The target is the thiosulfate sulfurtransferase GlpE from Gammaproteobacteria.

Target sequence: METFTEITPEQAFELVENEGGTLCDIRDARRYAYSHAQEAFHLTNESYGHLLDEVDYDEPLIIMCYHGVSSRNTAQFLVEQGFEQVYSVKGGFDGWVHAGLPIETAY

Starting nanobody, numbered sequentially along the chain: QVQLQESGGGLVQAGGSLRLSCAASGSNISKYLFDWDRQAPGKQRELVATIFIGGSTMYADSVKGRFTISRDNAKNTVYLQMNSLKPEDTAVYYCNAISDDIEEEDKEYWGQGTQVTVSS

Predicted structure:
Amino acid sequence: METFTEITPEQAFELVENEGGTLCDIRDARRYAYSHAQEAFHLTNESYGHLLDEVDYDEPLIIMCYHGVSSRNTAQFLVEQGFEQVYSVKGGFDGWVHAGLPIETAY
Amino acid sequence: QVQLQESGGGLVQAGGSLRLSCAASGSNISKYLFDWDRQAPGKQRELVATIFIGGSTMYADSVKGRFTISRDNAKNTVYLQMNSLKPEDTAVYYCNAISDDIEEEDKEYWGQGTQVTVSS
Repeated sequence: METFTEITPEQAFELVENEGGTLCDIRDARRYAYSHAQEAFHLTNESYGHLLDEVDYDEPLIIMCYHGVSSRNTAQFLVEQGFEQVYSVKGGFDGWVHAGLPIETAY
Repeated sequence: QVQLQESGGGLVQAGGSLRLSCAASGSNISKYLFDWDRQAPGKQRELVATIFIGGSTMYADSVKGRFTISRDNAKNTVYLQMNSLKPEDTAVYYCNAISDDIEEEDKEYWGQGTQVTVSS
């Protein structure tokens, strides 16, 4: 059984910038709108169908939550749907901010 | 499980300062990301300040340079220092926490809120 890989925020950034990776933020809408990682796609039950339309199963798919806890469950679900390169970001958005990586803010 | 209690709100003249406290019990604040949110009459609740577990802070543009979020792990308390207050800052202010604990699965904890009223 295939499983996801845990990676650092820096490794996630590299995948997005250099390997065609899609960064998915699974946090609540309010916090996503307030601030999120640059170019992060807000992955919800409602947007999942759009994700399936846009991302090929062999492209890297990187899942980010608040602290790197719930993203592991979502990452494993996506592996079970047939995605071949699924990652969970250690430390979540908290870790992303701590690493000084690019963000977008609404405020 | 953490319980949050805000205090320090009140009535203040424009240009004045207040310091809000969010006292935590039941768990150590070092395990949590904290926000201060506010809700003005007739408006949606908005995040105004965040302190991350790693210690980085973030502010809404409307309060940047005037508000400072901080925490004191020894007192198990998060603070919001609010300077140069404006009538637009009038709202109920809420403390909110999200745990890094796997068993809590990113559960949010909220305080009851404290009223801040800034008179012109």

All structures and outcomes below come from modelling, and none has been checked by experiment.

## Trial 1

Problem: How does the binder respond to G54S+D101T, in CDR2 and CDR3 respectively?

Solution: The pair brings a predicted gain and becomes the best design so far. G54 only grazes target D94, whereas S54 hydrogen-bonds to it through both backbone and side chain. Position 101 stays at the fringe of target V69. The serine hydroxyl, a good partner for a carboxylate, is the likelier cause, though neither mutation is tested alone.

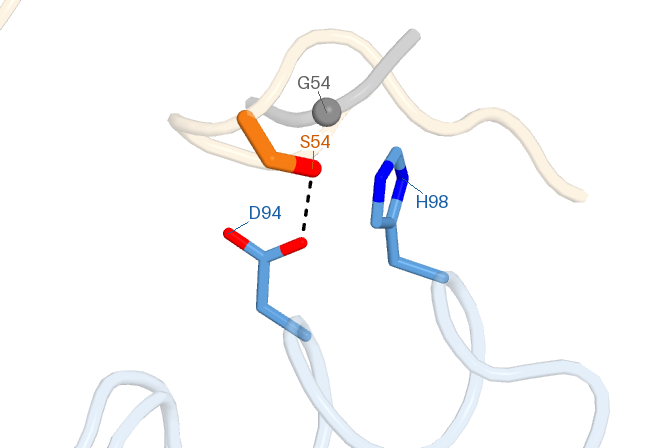
G54S beside target D94 and H98, with the old side chain in gray, the new one in orange and target residues in blue. In every panel, a dashed line is a polar contact in that particular model; some don't hold up in repeat predictions, and the text doesn't count them.

## Trial 2

Problem: What does shortening a CDR3 side chain with I102A do?

Solution: It is predicted to be harmless but no help, and is not kept. I102 brushes target N73, and A102 brushes target V69. Elsewhere, binder D61 meets target Y107 and binder E108 eases away from target D28, to no net benefit. Position 102 seems peripheral.

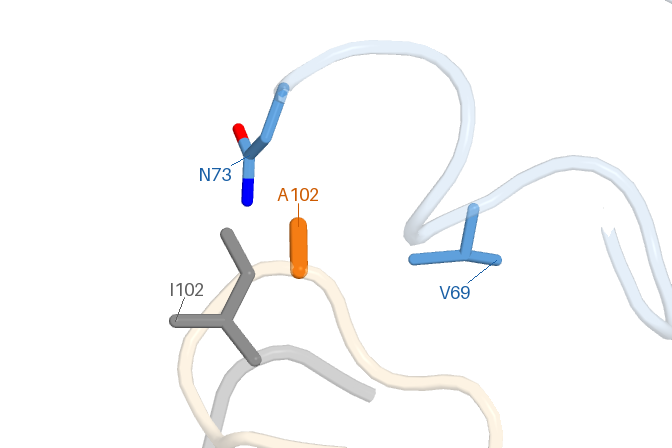
I102A with target V69 and N73.

## Trial 3

Problem: What follows from neutralizing a CDR3 acid with E108Q?

Solution: The variant ranks lower and is dropped. E108 forms salt bridges with target R30 and R31 while lying near the like-charged target D28. Q108 hardly reaches any of them, and binder D100 loses contacts with target Y66 and H67. Attraction to the arginines apparently outweighs repulsion from the aspartate.

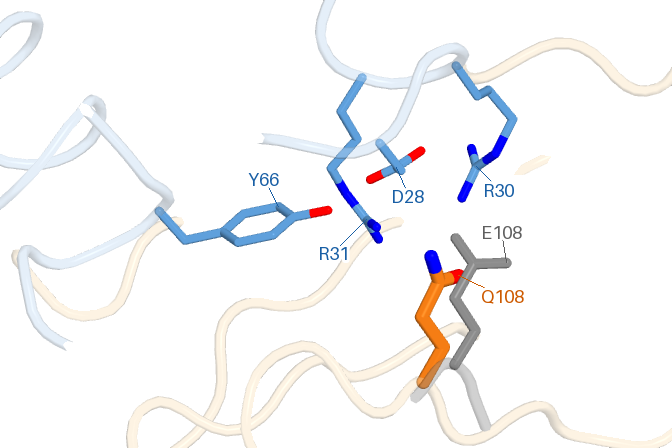
E108Q with target D28, R30, R31 and Y66.

## Trial 4

Problem: How does M58N+E108P, in CDR2 and CDR3, fare?

Solution: The predicted loss is large, and the pair is discarded. The model cannot place this binder reliably, so its contacts are unknown. M58 lay against target S35, and E108 paired with target R30 and R31. Asparagine is shorter and more polar than methionine, while proline removes the charge and constrains the backbone. Either could be responsible.

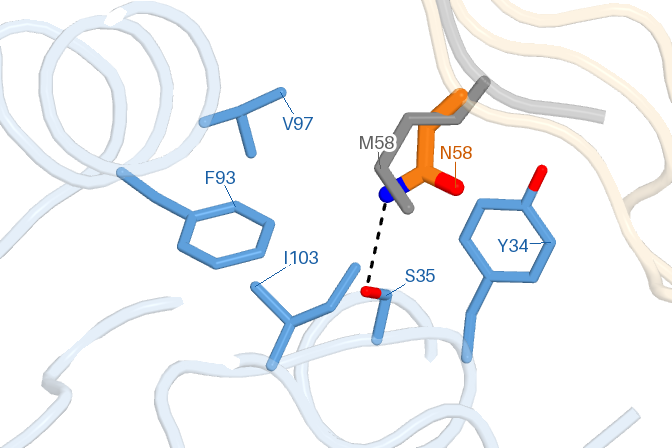
M58N with target Y34, S35, F93, V97 and I103.

## Trial 5

Problem: What happens when L33D puts an acid in CDR1?

Solution: It is predicted to stabilize the complex greatly, and joins G54S+D101T in the best design so far. L33 rests against target R31 and H67. D33 stays against H67 and adds a hydrogen bond to it, while binder D100 gains hydrogen bonds to target S70. A carboxylate probably suits the polar histidine ring well enough to offset the nearby negative charge of target D94.

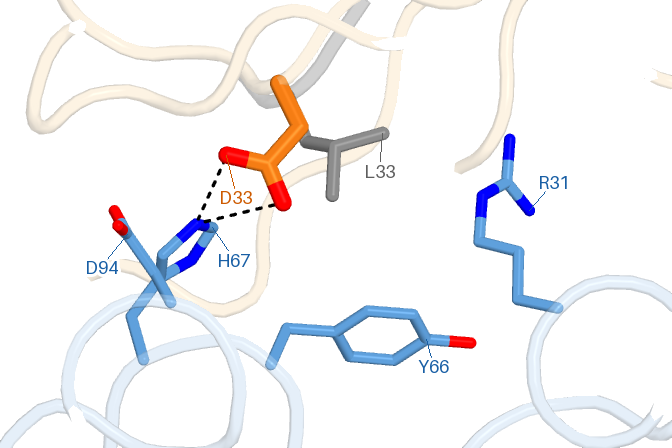
L33D with target R31, Y66, H67 and D94.

## Trial 6

Problem: What is the effect of an aromatic ring in CDR3, through D100F?

Solution: The design ranks far lower, so D100 stays. The aspartate nestles against target Y66, V69 and S70 and hydrogen-bonds to the backbone and side chains of target H67 and S70. F100 merely leans on H67. This site, where a loop enters a helix, seems to favor a compact acceptor over a bulky nonpolar ring.

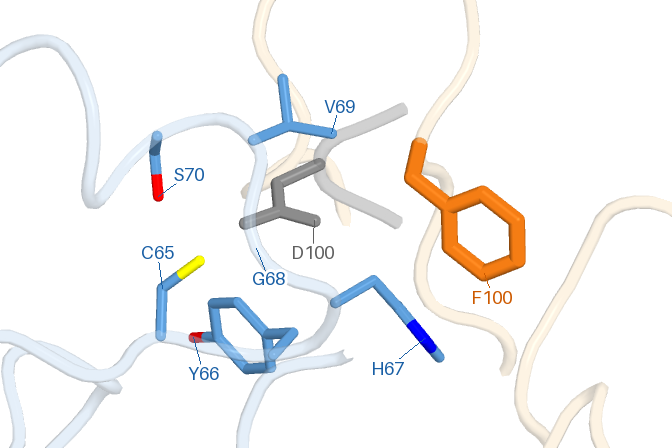
D100F with target residues C65 through S70.

## Trial 7

Problem: What comes of I53R+T101D, which adds a CDR2 arginine and restores a CDR3 aspartate?

Solution: The ranking is essentially unchanged, and neither mutation is adopted. Like isoleucine, R53 touches target H67 and bonds to target D94 through its backbone, an interaction that needs no particular side chain. Position 101 still only skims target V69. Both positions appear tolerant, unless their effects cancel.

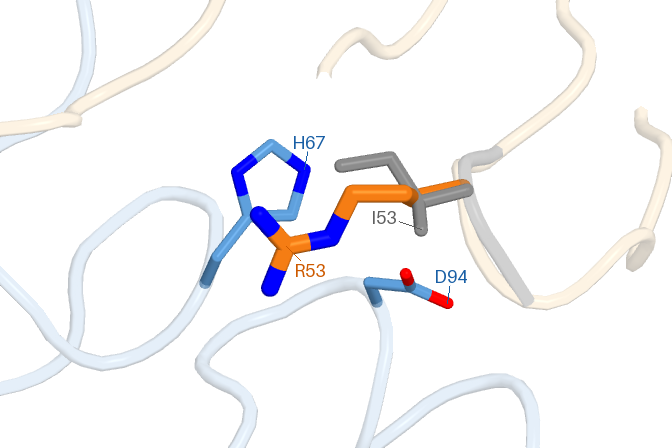
I53R with target H67 and D94.

## Trial 8

Problem: How does the complex respond to D33V+M58W, in CDR1 and CDR2?

Solution: The pair is predicted to be very harmful and is rejected. No dependable binding arrangement emerges. Valine cannot make the side-chain hydrogen bond from D33 to target H67, and tryptophan may crowd the space M58 fills among target Y34, S35, F93 and V97. Their separate contributions are unknown.

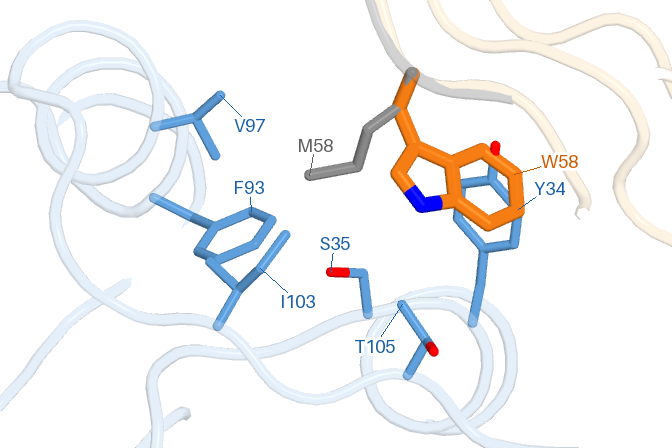
M58W laid onto the earlier design's pose, with target Y34, S35, F93 and V97.

## Trial 9

Problem: What do two larger CDR2 side chains, F52W+S54R, do?

Solution: They give a predicted loss and are set aside. W52 covers target F93, D94 and V97 just as F52 does, and R54 trades serine's side-chain hydrogen bond to D94 for a salt bridge. However, binder S56 loses its bond to target H98, and binder M58 leaves F93 and V97. The added bulk may unseat neighbors along this helix.

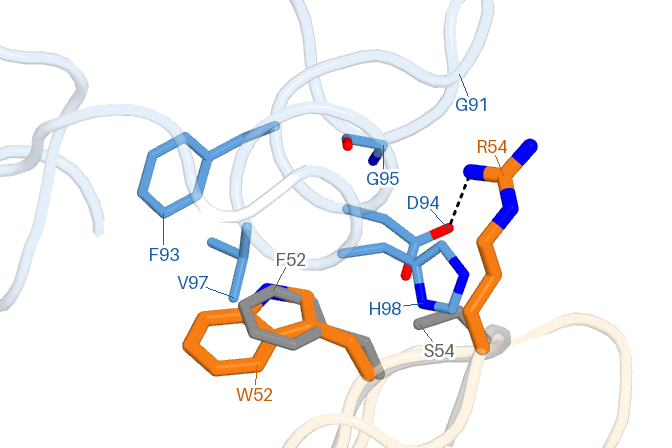
F52W+S54R with target F93, D94, V97 and H98.

## Trial 10

Problem: Where does Y59W+D100N, in CDR2 and CDR3, leave the design?

Solution: It ranks lower and is not carried forward. W59 keeps tyrosine's backbone hydrogen bond to target Y34, though binder M58 slips off target F93. N100 touches target H67 but loses the aspartate's hydrogen bonds to H67 and S70. As asparagine is similar in size, the charge may matter, but Y59W could share the blame.

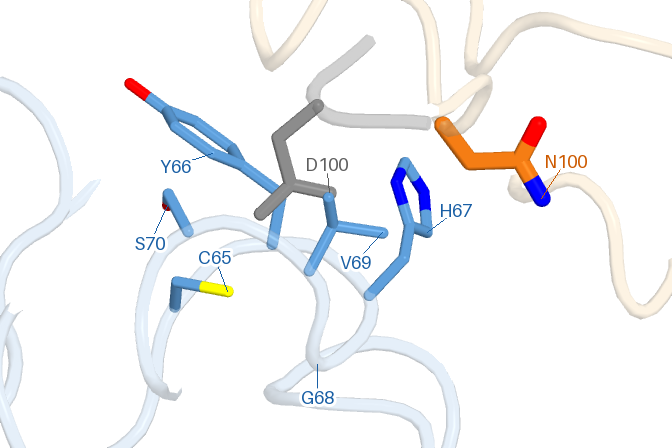
D100N with target residues C65 through S70.

## Trial 11

Problem: What does the isomer swap I98L in CDR3 change?

Solution: It is predicted to be neutral, and I98 remains. Both side chains lie against target R31 and Y66, suggesting that either hydrophobic shape serves. Binder D100 gives up its hydrogen bonds to target S70 while settling against target H67, so those particular bonds may be dispensable.

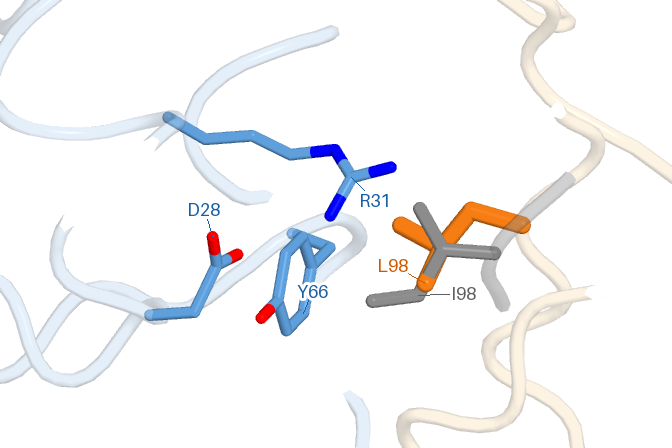
I98L with target D28, R31 and Y66.

## Trial 12

Problem: What results from D33L+I98M, which returns leucine to CDR1 and puts methionine in CDR3?

Solution: This is predicted to destabilize the complex markedly, and is dropped. L33 contacts target Y66 and H67 without the aspartate's hydrogen bond, while M98 keeps isoleucine's contacts with target R31 and Y66. Since the mutation at 33 reverses the large gain of trial 5, it is the likely cause.

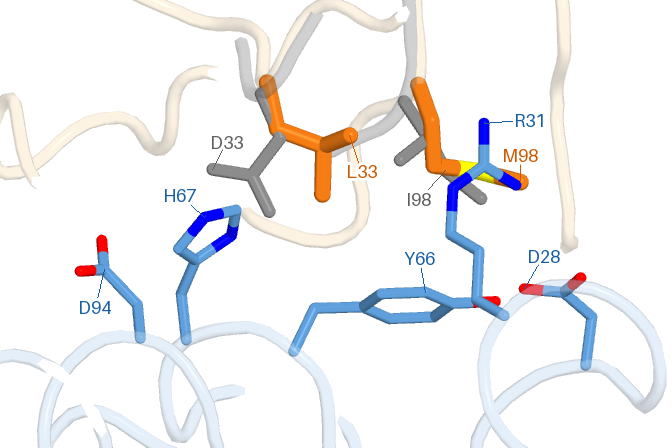
D33L+I98M with target R31, Y66, H67 and D94.

## Trial 13

Problem: How does S54R+D100V, in CDR2 and CDR3, compare with the best design so far?

Solution: It ranks much lower and is not kept. R54 forms a salt bridge with target D94 but loses the backbone bond that S54 makes there. V100 touches only target H67, giving up the aspartate's hydrogen bonds, and binder I53 loses hold of H67 and D94. The damage at 100 resembles that from D100F, although both mutations may contribute.

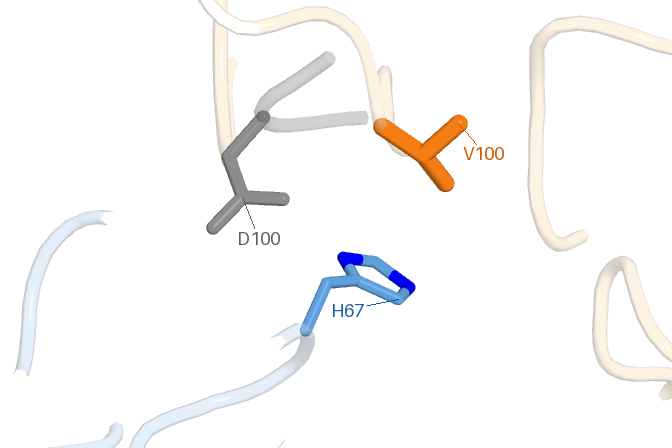
D100V with target H67, the old binder laid onto the new pose.

## Trial 14

Problem: What is the outcome of D106Y, further along CDR3?

Solution: It is predicted to be harmful, so D106 stays. The aspartate hydrogen-bonds to target S70, whereas tyrosine lies against target D28 and Y66. The salt bridge from binder D35 to target R30 also disappears, as does a bond from binder D100 to target H67. The ring's new contacts apparently cannot repay these polar losses.

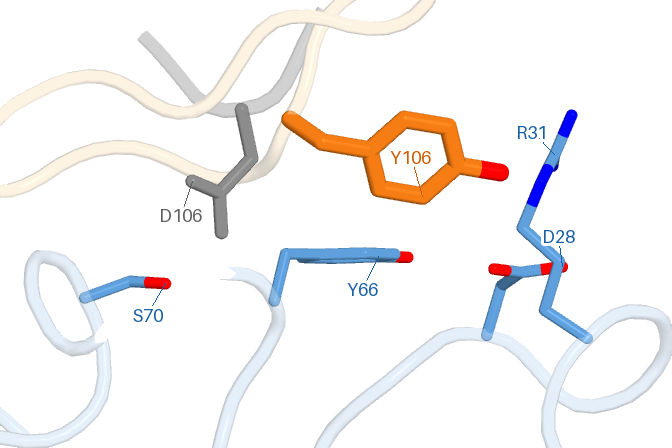
D106Y with target D28, R31, Y66 and S70.

## Trial 15

Problem: What happens with S54N+N96I, in CDR2 and CDR3?

Solution: A large predicted loss rules the pair out. N54 keeps hydrogen bonds to target D94, though it leaves target H98. I96 cannot reproduce asparagine's hydrogen bond to target R31 and only grazes target R30. Binder E108 also loses its salt bridge to R31, while binder D33 gains one. Disturbance around this arginine is a plausible cause, but neither mutation is isolated.

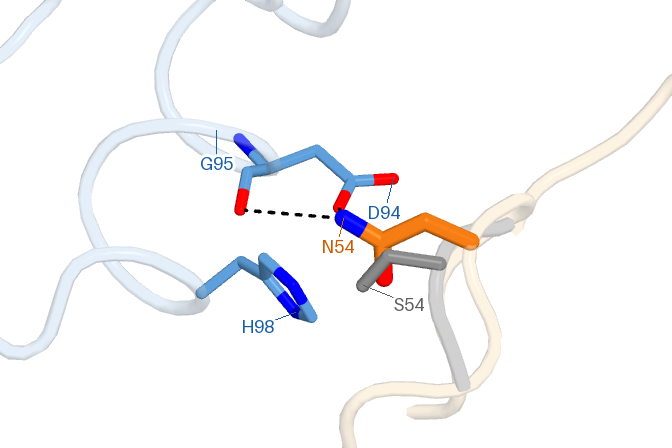
S54N with target D94, G95 and H98.

## Trial 16

Problem: What does a branched side chain in CDR2, M58I, do?

Solution: It ranks about level, and M58 is retained. Isoleucine preserves the backbone bond to target Y34 and the contacts with target Y34, F93 and V97. It no longer reaches target S35, and binder Y59 loses its bond to Y34. A medium-sized hydrophobic residue seems sufficient for this largely nonpolar patch.

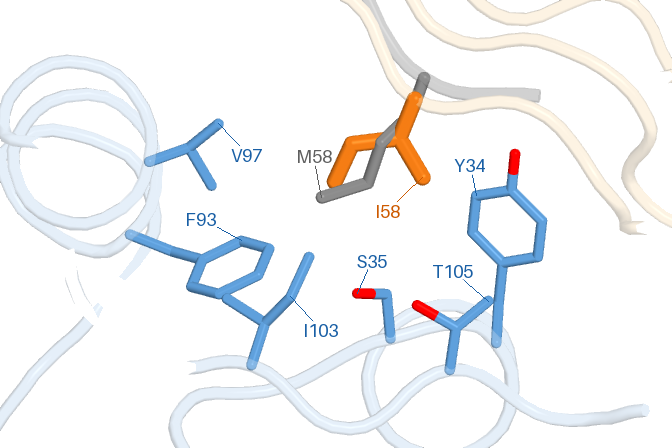
M58I with target Y34, S35, F93 and V97.

## Trial 17

Problem: How does CDR1 take D33Y+D35E?

Solution: The pair is predicted to destabilize the complex severely and is discarded. Y33 rests on target Y66 and H67 without the aspartate's hydrogen bond. E35 keeps the salt bridges to target R30 and R31, but presses against R31, which loses its bond to binder N96. Removing D33 probably hurts, and the longer acid may add crowding.

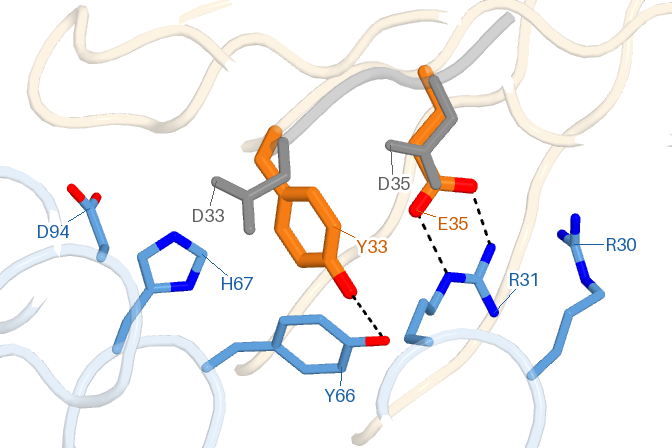
D33Y+D35E with target R30, R31, Y66, H67 and D94.

## Trial 18

Problem: What follows when D33N turns the CDR1 acid into an amide?

Solution: The design ranks far lower, and D33 stays. N33 still hydrogen-bonds to target H67, touches target Y66 and avoids the repulsion from target D94, so its own contacts do not explain the drop. Elsewhere, binder D35 loses its salt bridge to target R30. The negative charge itself probably matters, perhaps because target R31 is nearby.

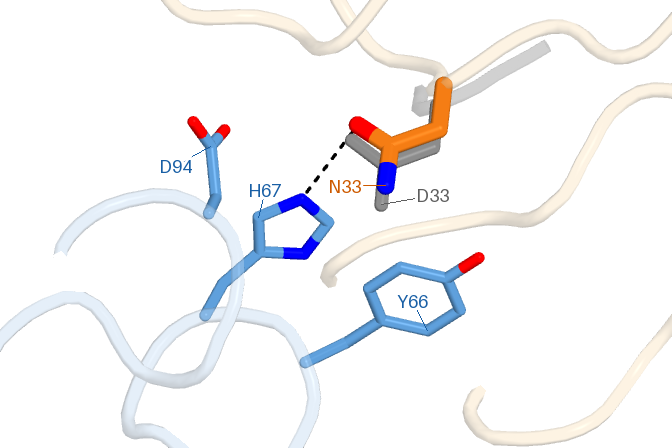
D33N with target Y66, H67 and D94.

## What the target wants

The best design overall carries L33D+G54S+D101T and ranks far higher than the start, with a confidently modelled interface.

Final sequence: QVQLQESGGGLVQAGGSLRLSCAASGSNISKYDFDWDRQAPGKQRELVATIFISGSTMYADSVKGRFTISRDNAKNTVYLQMNSLKPEDTAVYYCNAISDTIEEEDKEYWGQGTQVTVSS

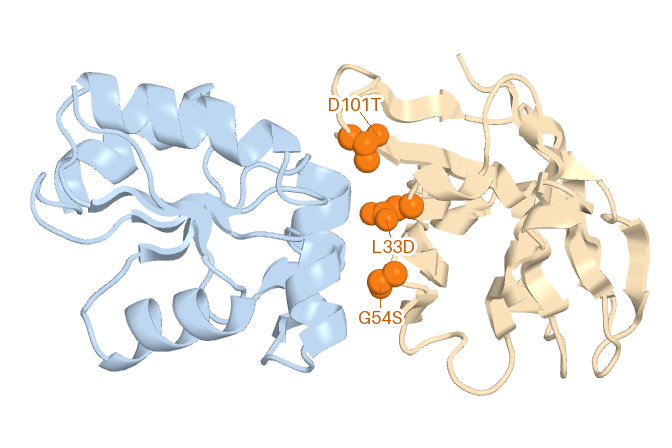
The final complex, with the target in pale blue, the binder in pale orange and side chains that differ from the start as orange spheres.

The predictions favor an acidic binder surface facing target R30, R31 and the stretch from Y66 to S70. Binder D33 is the clearest preference, since even asparagine cannot replace it beside target H67. Binder D100 and D106 supply hydrogen bonds around target H67 and S70. Binder D35, D37 and E108 form salt bridges with the arginine pair, supported by a hydrogen bond from binder N96.

Against target Y34, F93 and V97, the models favor moderate hydrophobic bulk, with phenylalanine at binder position 52 and methionine or isoleucine at 58. A small polar serine at 54 appears to suit target D94, and isoleucine or leucine at 98 fits against target R31 and Y66. Binder positions 53, 101 and 102 look tolerant.

The predictions argue against neutralizing binder positions 33, 100, 106 or 108, or replacing their acids with aromatic rings where that was tried. Extra bulk at 52, 54 or 58 and a nonpolar residue at 96 also look unfavorable, though that evidence comes only from paired mutations.